Interviewer: This site on the ribosome-associated translation inhibitor RaiA mixes tyrosines with acidic and basic side chains, so a nanobody has to cover aromatic rings while accommodating the charges beside them.

The target, from candidate phyla bacteria, is: MQIHIKGTNLELTDAIKNYAHEKISSLEKFYDGVLIARVEVGVTTKHHQKGNIFRAEANLEVPQKYNLRAEAEKEDLYMAINEVKDDLQRQIKKFKEKKRGNFKF

The starting nanobody is: QVQLQESGGGLVQAGGSLRLSCAASGTISKIPLMGWYRQAPGKEREFVATILDDGNTRYADSVKGRFTISRDNAKNTVYLQMNSLKPEDTAVYYCAVVVSGRSAKEYWGQGTQVTVSS

Modelled complex:
Amino acid sequence: MQIHIKGTNLELTDAIKNYAHEKISSLEKFYDGVLIARVEVGVTTKHHQKGNIFRAEANLEVPQKYNLRAEAEKEDLYMAINEVKDDLQRQIKKFKEKKRGNFKF
Amino acid sequence: QVQLQESGGGLVQAGGSLRLSCAASGTISKIPLMGWYRQAPGKEREFVATILDDGNTRYADSVKGRFTISRDNAKNTVYLQMNSLKPEDTAVYYCAVVVSGRSAKEYWGQGTQVTVSS
């Protein structure tokens, strides 16, 4: 899969890029048909008075113009990225089950 | 407050092997990512290998098949096994870790010299 990562209100360090890249690329273990993954990470202005809130979002382009999307906001950036990956993993499993059911007819 | 202590560098002949270690100490709850980077004289620092909290690894193409990264979560330690060393692997090797928290902080070691003679 081709992975694009951008940052918003956040310095996109090599460590942050590497973590997001490897977590999202790990989804290939569950489905090898993802074409493009667009990942955004950043600091949101929500809850500014309560300290930094981090946001992660990923959009997966799969065949036939389907798109799988997840987002999360957490007080820890790496937790937000991990939640997005787990959500997409669940969506991938459901996506595969629907295709398998369609072929059982 | 995280301190990184690298070890295992040195002088080795081409074709030889070295094992680098980097132990993280201080106030640490979780370490999502540990990795190795290197910088040769007159060049930019380059990625070598990373290992995530789930065990997933990534390698630079120039070291794939020769280097192996591993981690011991009980000791907060990352290792780099370097086999089939080449003169081109000569560099200062840095470990880096990412620690969970509200600041998304990363920490770097002081570096350890690896010199591969022909």

Designer: Every structure and binding outcome here is computed, and none is measured. Numbering runs sequentially along each chain, without an antibody scheme.

Interviewer: Should I worry that P32Y+N56Y might wreck binding?

Designer: No, it is predicted to enhance it, and the pair becomes the incumbent, our best design so far. In CDR1, Y32 keeps proline's contacts with target Y19 and Y78 and adds a hydrogen bond to D76. In CDR2, Y56 trades a hydrogen bond to target K29 for packing against E22, S26 and K29. Either larger ring could be responsible.

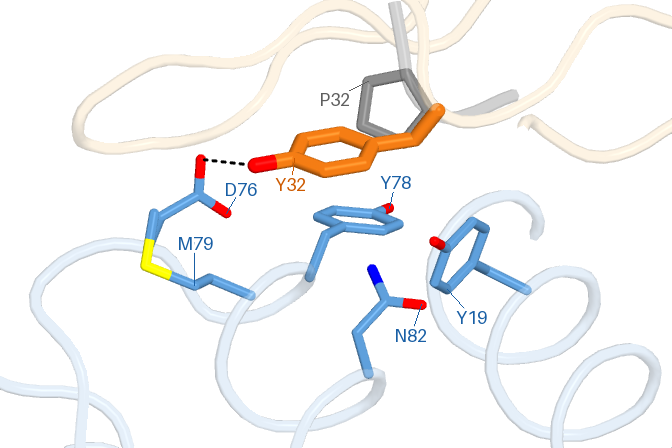
P32Y near target Y19, D76 and Y78, with the old side chain gray, the new one orange and target residues blue. The close-ups each come from a single predicted structure, whose polar contacts are dashed; some don't hold up in repeat predictions, and the text doesn't count them.

Interviewer: Would L52F+R58M make a stronger or weaker binder?

Designer: Weaker, by prediction. In CDR2, L52 lies against target Y19, E22 and K23, while R58 hydrogen-bonds to target H21 and forms a salt bridge with E22. Methionine can make neither link, a plausible cost, though the variant cannot be placed reliably.

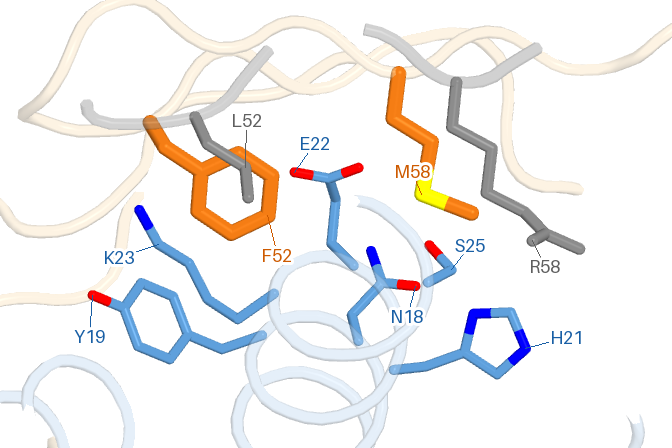
L52F+R58M near target Y19, H21, E22 and K23.

Interviewer: Would L52F+D54S bind less well than the incumbent?

Designer: No, it is predicted to bind far better, and both mutations carry forward. F52 covers target N18, Y19 and E22. Binder position 54 exchanges a salt bridge with target K23 for a hydrogen bond to E22, perhaps easing repulsion between acids. Neither mutation is isolated, but phenylalanine can evidently fit.

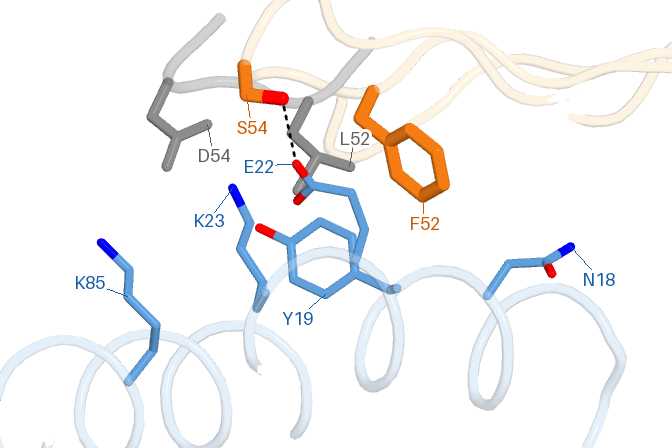
L52F+D54S near target N18, Y19, E22 and K23.

Interviewer: Is E106P, in CDR3, worth it?

Designer: Probably, yes. A gain in binding is predicted, so it joins the incumbent. E106 touches and hydrogen-bonds to target T13, whereas proline has no lasting partner. The contacts don't explain the gain, although proline might stiffen the loop.

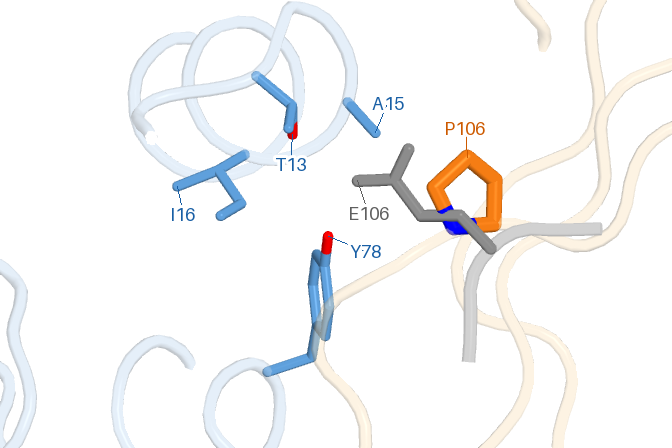
E106P near target T13, A15 and I16.

Interviewer: Is there a risk that A104V ruins binding?

Designer: No, predicted binding stays about the same, so alanine remains. In CDR3, A104 rests on target F54 and L77, with a backbone hydrogen bond to Y78. Valine keeps these and also reaches target L10 and I16, but the extra hydrophobic contact brings no clear benefit.

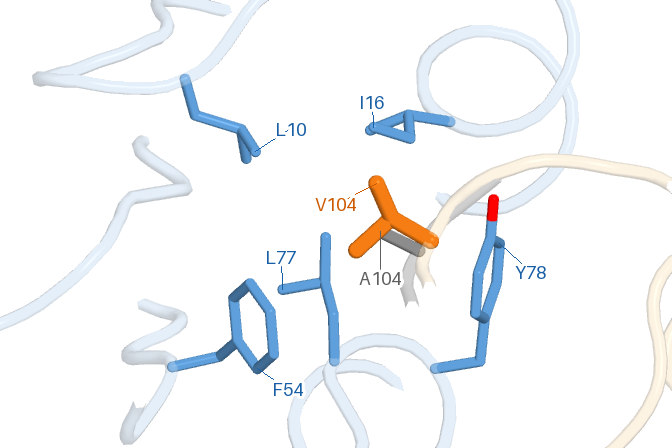
A104V among target L10, I16, F54, L77 and Y78.

Interviewer: With G101E+R102Y, would you call the binder stronger or weaker?

Designer: Far weaker in the prediction, with no dependable pose. In CDR3, the G101 backbone hydrogen-bonds to target D76, while R102 pairs with target E75 and bonds to the K50 backbone. Adding an acid and removing a base probably suits this acidic patch poorly.

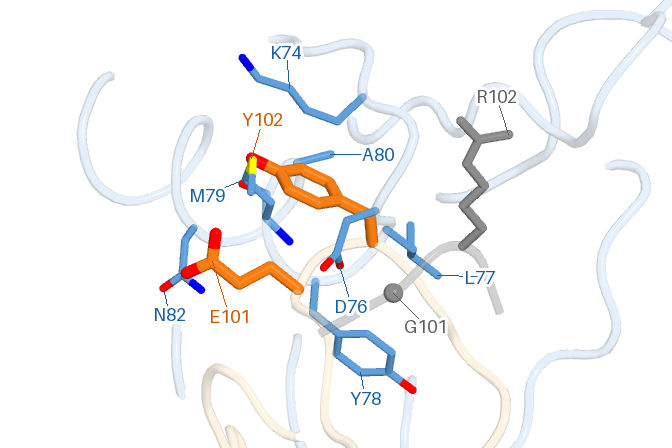
G101E+R102Y laid onto the incumbent's pose, near target K74, D76 and L77.

Interviewer: Would Y32R+F52Y fall short of the incumbent?

Designer: Yes, modelled binding is far worse, and its geometry is uncertain. Arginine removes the ring lying against target Y19 and Y78, while tyrosine adds a hydroxyl where F52 meets target N18, Y19 and E22. Either could disturb the fit.

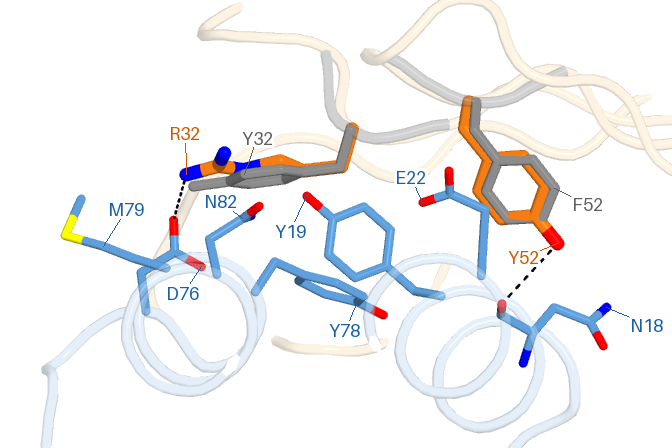
Y32R+F52Y near target Y19, E22, D76 and Y78.

Interviewer: What about T50K+S54K in CDR2? Worth making?

Designer: Probably not; binding is predicted to fall steeply. Binder T50 has no stable contact, but its replacement bonds to the backbone of target V62 and Q64 in a different pose. The other lysine loses serine's bond to target E22 and finds no regular partner. New hydrogen bonds need not compensate for a rearranged interface.

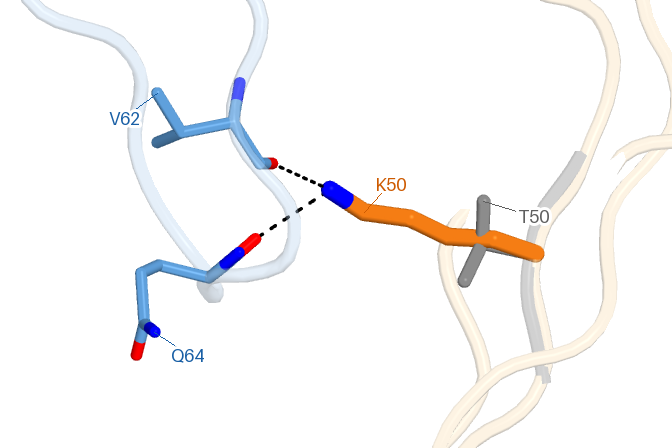
T50K near target V62 and Q64, with the old binder laid onto the new pose.

Interviewer: I'm worried Y32D+G101Y might spoil binding. Should I be?

Designer: Yes, a large loss is predicted, with no clear placement. Aspartate would put a negative charge where Y32 bonds to target D76, and tyrosine might crowd the G101 backbone's approach to that same residue.

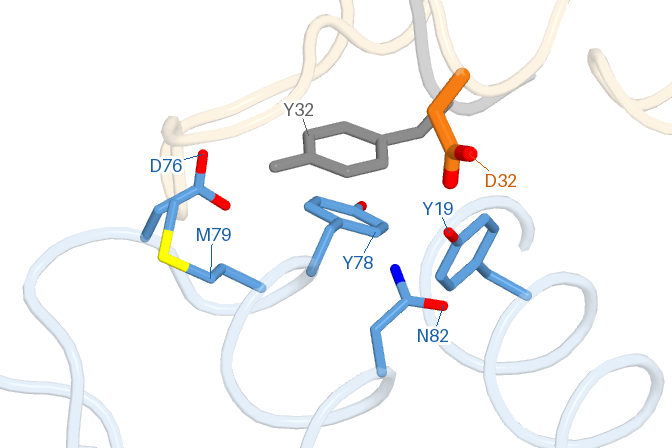
Y32D laid onto the incumbent's pose, near target Y19, D76 and Y78.

Interviewer: Does R102K give a stronger or weaker binder?

Designer: Neither; the prediction is comparable, and arginine stays. Lysine keeps the salt bridge to target E75 but loses the bond to the target's K50 backbone, suggesting that the charge matters more than that bond.

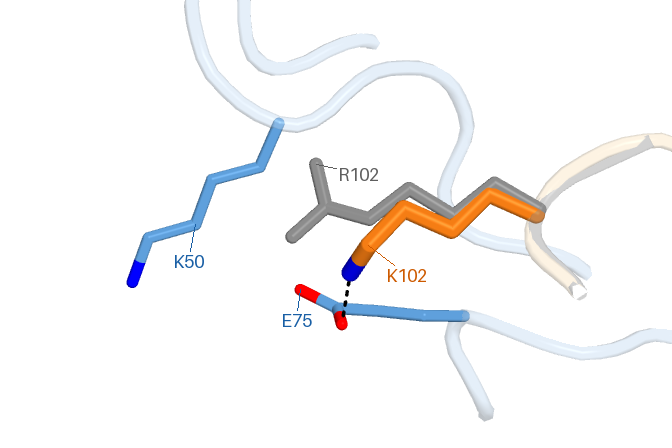
R102K near target K50 and E75.

Interviewer: Would the G101K variant bind less well?

Designer: Yes, far less well, as computed. Lysine might seem a natural partner for target D76, yet no trustworthy pose emerges. Glycine bonds to that acid through its backbone, so the loop may need its small size or unusual flexibility. That would also fit the steps containing glutamate and tyrosine here.

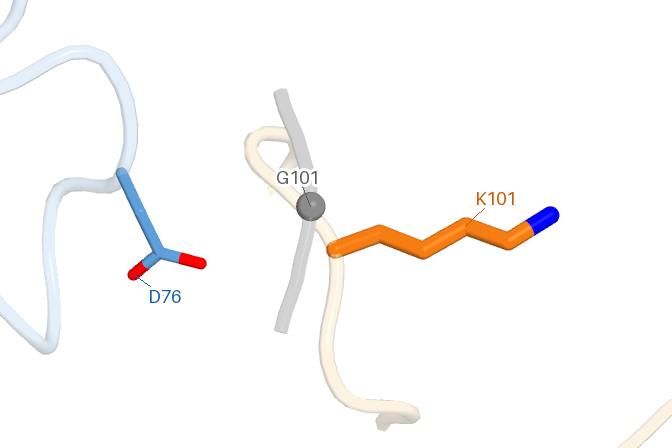
G101K beside target D76.

Interviewer: Is L33N+S54Y worth considering?

Designer: Probably not, as a large drop is expected. In CDR1, L33 sits against target A15 and Y19, a surface that asparagine may suit poorly. Tyrosine also adds bulk where binder S54 bonds to target E22. The new contacts are unresolved, and the two effects can't be separated.

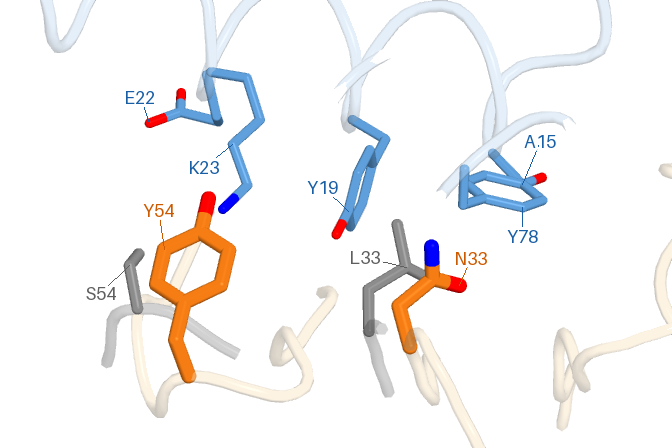
L33N+S54Y near target A15, Y19 and E22.

Interviewer: Should I be concerned about F52P?

Designer: Yes, binding is predicted to worsen greatly. Proline still touches target Y19 and E22 but loses N18. It offers less surface than phenylalanine and restricts the backbone, and either may matter.

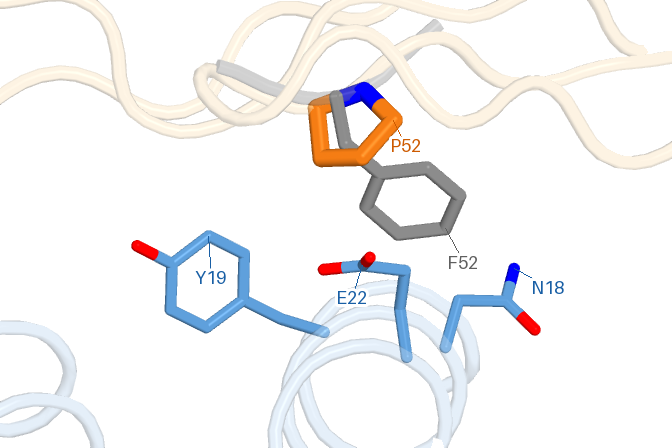
F52P against target N18, Y19 and E22.

Interviewer: If Y32F+R58G is made, is binding stronger or weaker?

Designer: Much weaker in the model, and the pose shifts. F32 still meets target Y19 and Y78 but lacks the hydroxyl to bond with D76. Glycine loses the bond that R58 now makes to target N18. Both lost links may contribute.

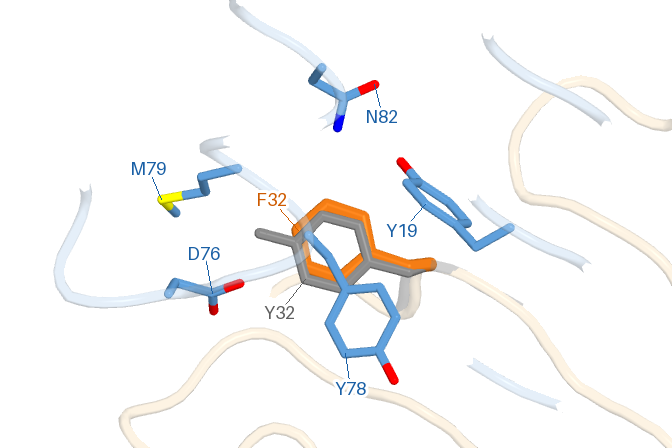
Y32F near target Y19, D76 and Y78.

Interviewer: Would Y32D+Y56H hold the target less well than the incumbent?

Designer: Yes, far less well by prediction, with no settled arrangement. Aspartate again replaces the ring beside target Y19, D76 and Y78, and histidine may cover target E22 less fully than Y56 does.

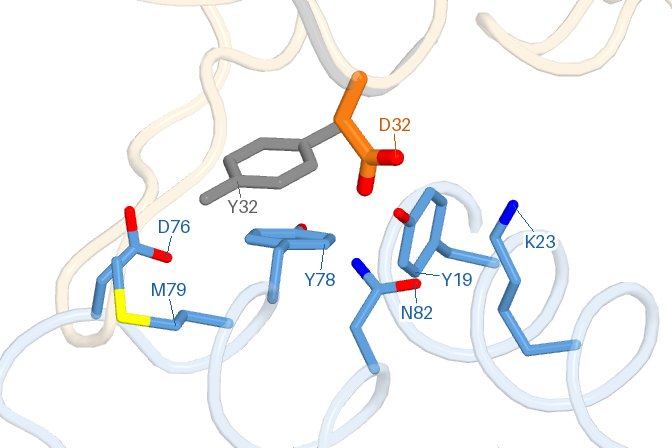
Y32D laid onto the incumbent's pose, near target Y19, K23, D76 and Y78.

Interviewer: Would Y32H+V98R pay off?

Designer: Probably not; computed binding falls sharply. Both Y32 and V98, in CDR3, lean on target Y78. A smaller ring and a long charged side chain could disrupt that packing, although the modelled complex is too uncertain to show how.

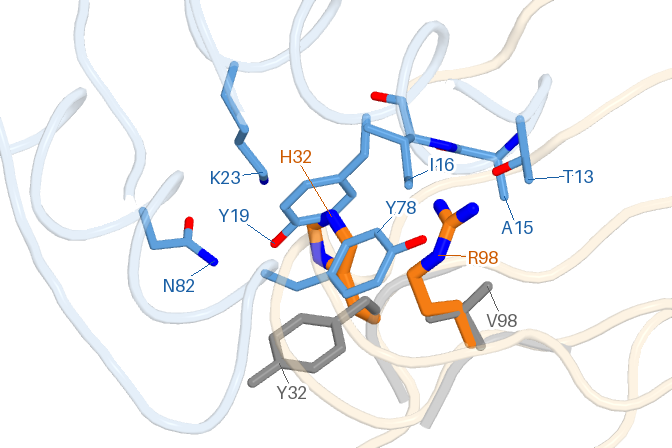
Y32H+V98R laid onto the incumbent's pose, near target A15, Y19 and Y78.

Interviewer: Might A104G damage binding?

Designer: Yes, a severe loss is predicted, without a convincing pose. Glycine removes the methyl group touching target F54 and L77 and may loosen the backbone that bonds to Y78. Since valine is tolerated, this position seems to need some nonpolar side chain.

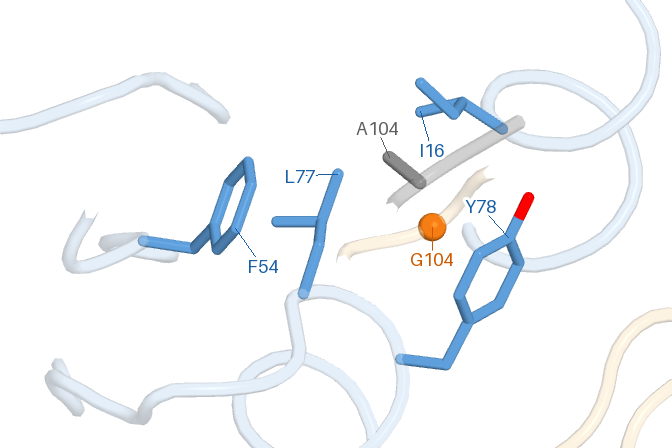
A104G near target F54, L77 and Y78.

Interviewer: Would you call Y32F+G101K stronger or weaker?

Designer: Far weaker, the prediction says, and its placement is unclear. Both mutations alter residues that hydrogen-bond to target D76. G101K causes a large predicted loss alone, so this step says little about phenylalanine.

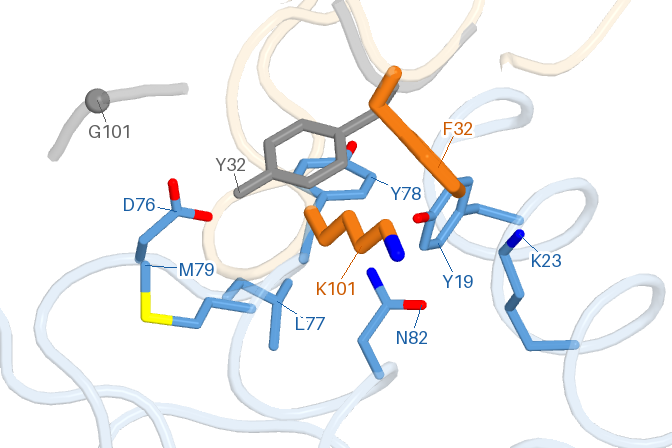
Y32F+G101K laid onto the incumbent's pose, near target Y19, D76 and Y78.

Interviewer: Which design comes out best overall?

Designer: The one carrying P32Y+L52F+D54S+N56Y+E106P. It is predicted to bind far better than the start, with a confidently modelled interface.

Its sequence is: QVQLQESGGGLVQAGGSLRLSCAASGTISKIYLMGWYRQAPGKEREFVATIFDSGYTRYADSVKGRFTISRDNAKNTVYLQMNSLKPEDTAVYYCAVVVSGRSAKPYWGQGTQVTVSS

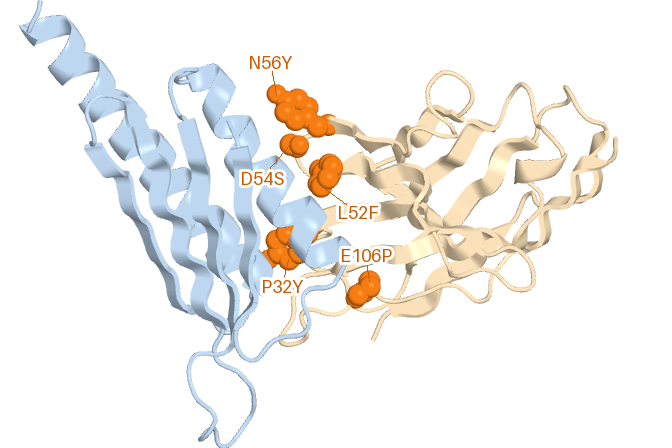
The final complex, with the target pale blue, the binder pale orange and side chains that differ from the start as orange spheres.

Interviewer: What does this target want from a binder?

Designer: The predictions favor aromatic and nonpolar cover around target Y19 and Y78, supplied by binder Y32, L33, F52 and V98, with alanine or valine at 104 against target F54 and L77. Around that core, they favor neutral S54 and Y56 beside target E22, binder D53 paired with target K23, and binder R58 bonded to target N18. In CDR3, they favor glycine at 101, a positive charge at 102 facing target E75, and proline over glutamate at 106.

The clearest things to avoid are lysine at binder position 101, proline at 52 and glycine at 104. Replacing Y32 also looks risky, though that evidence comes entirely from paired mutations.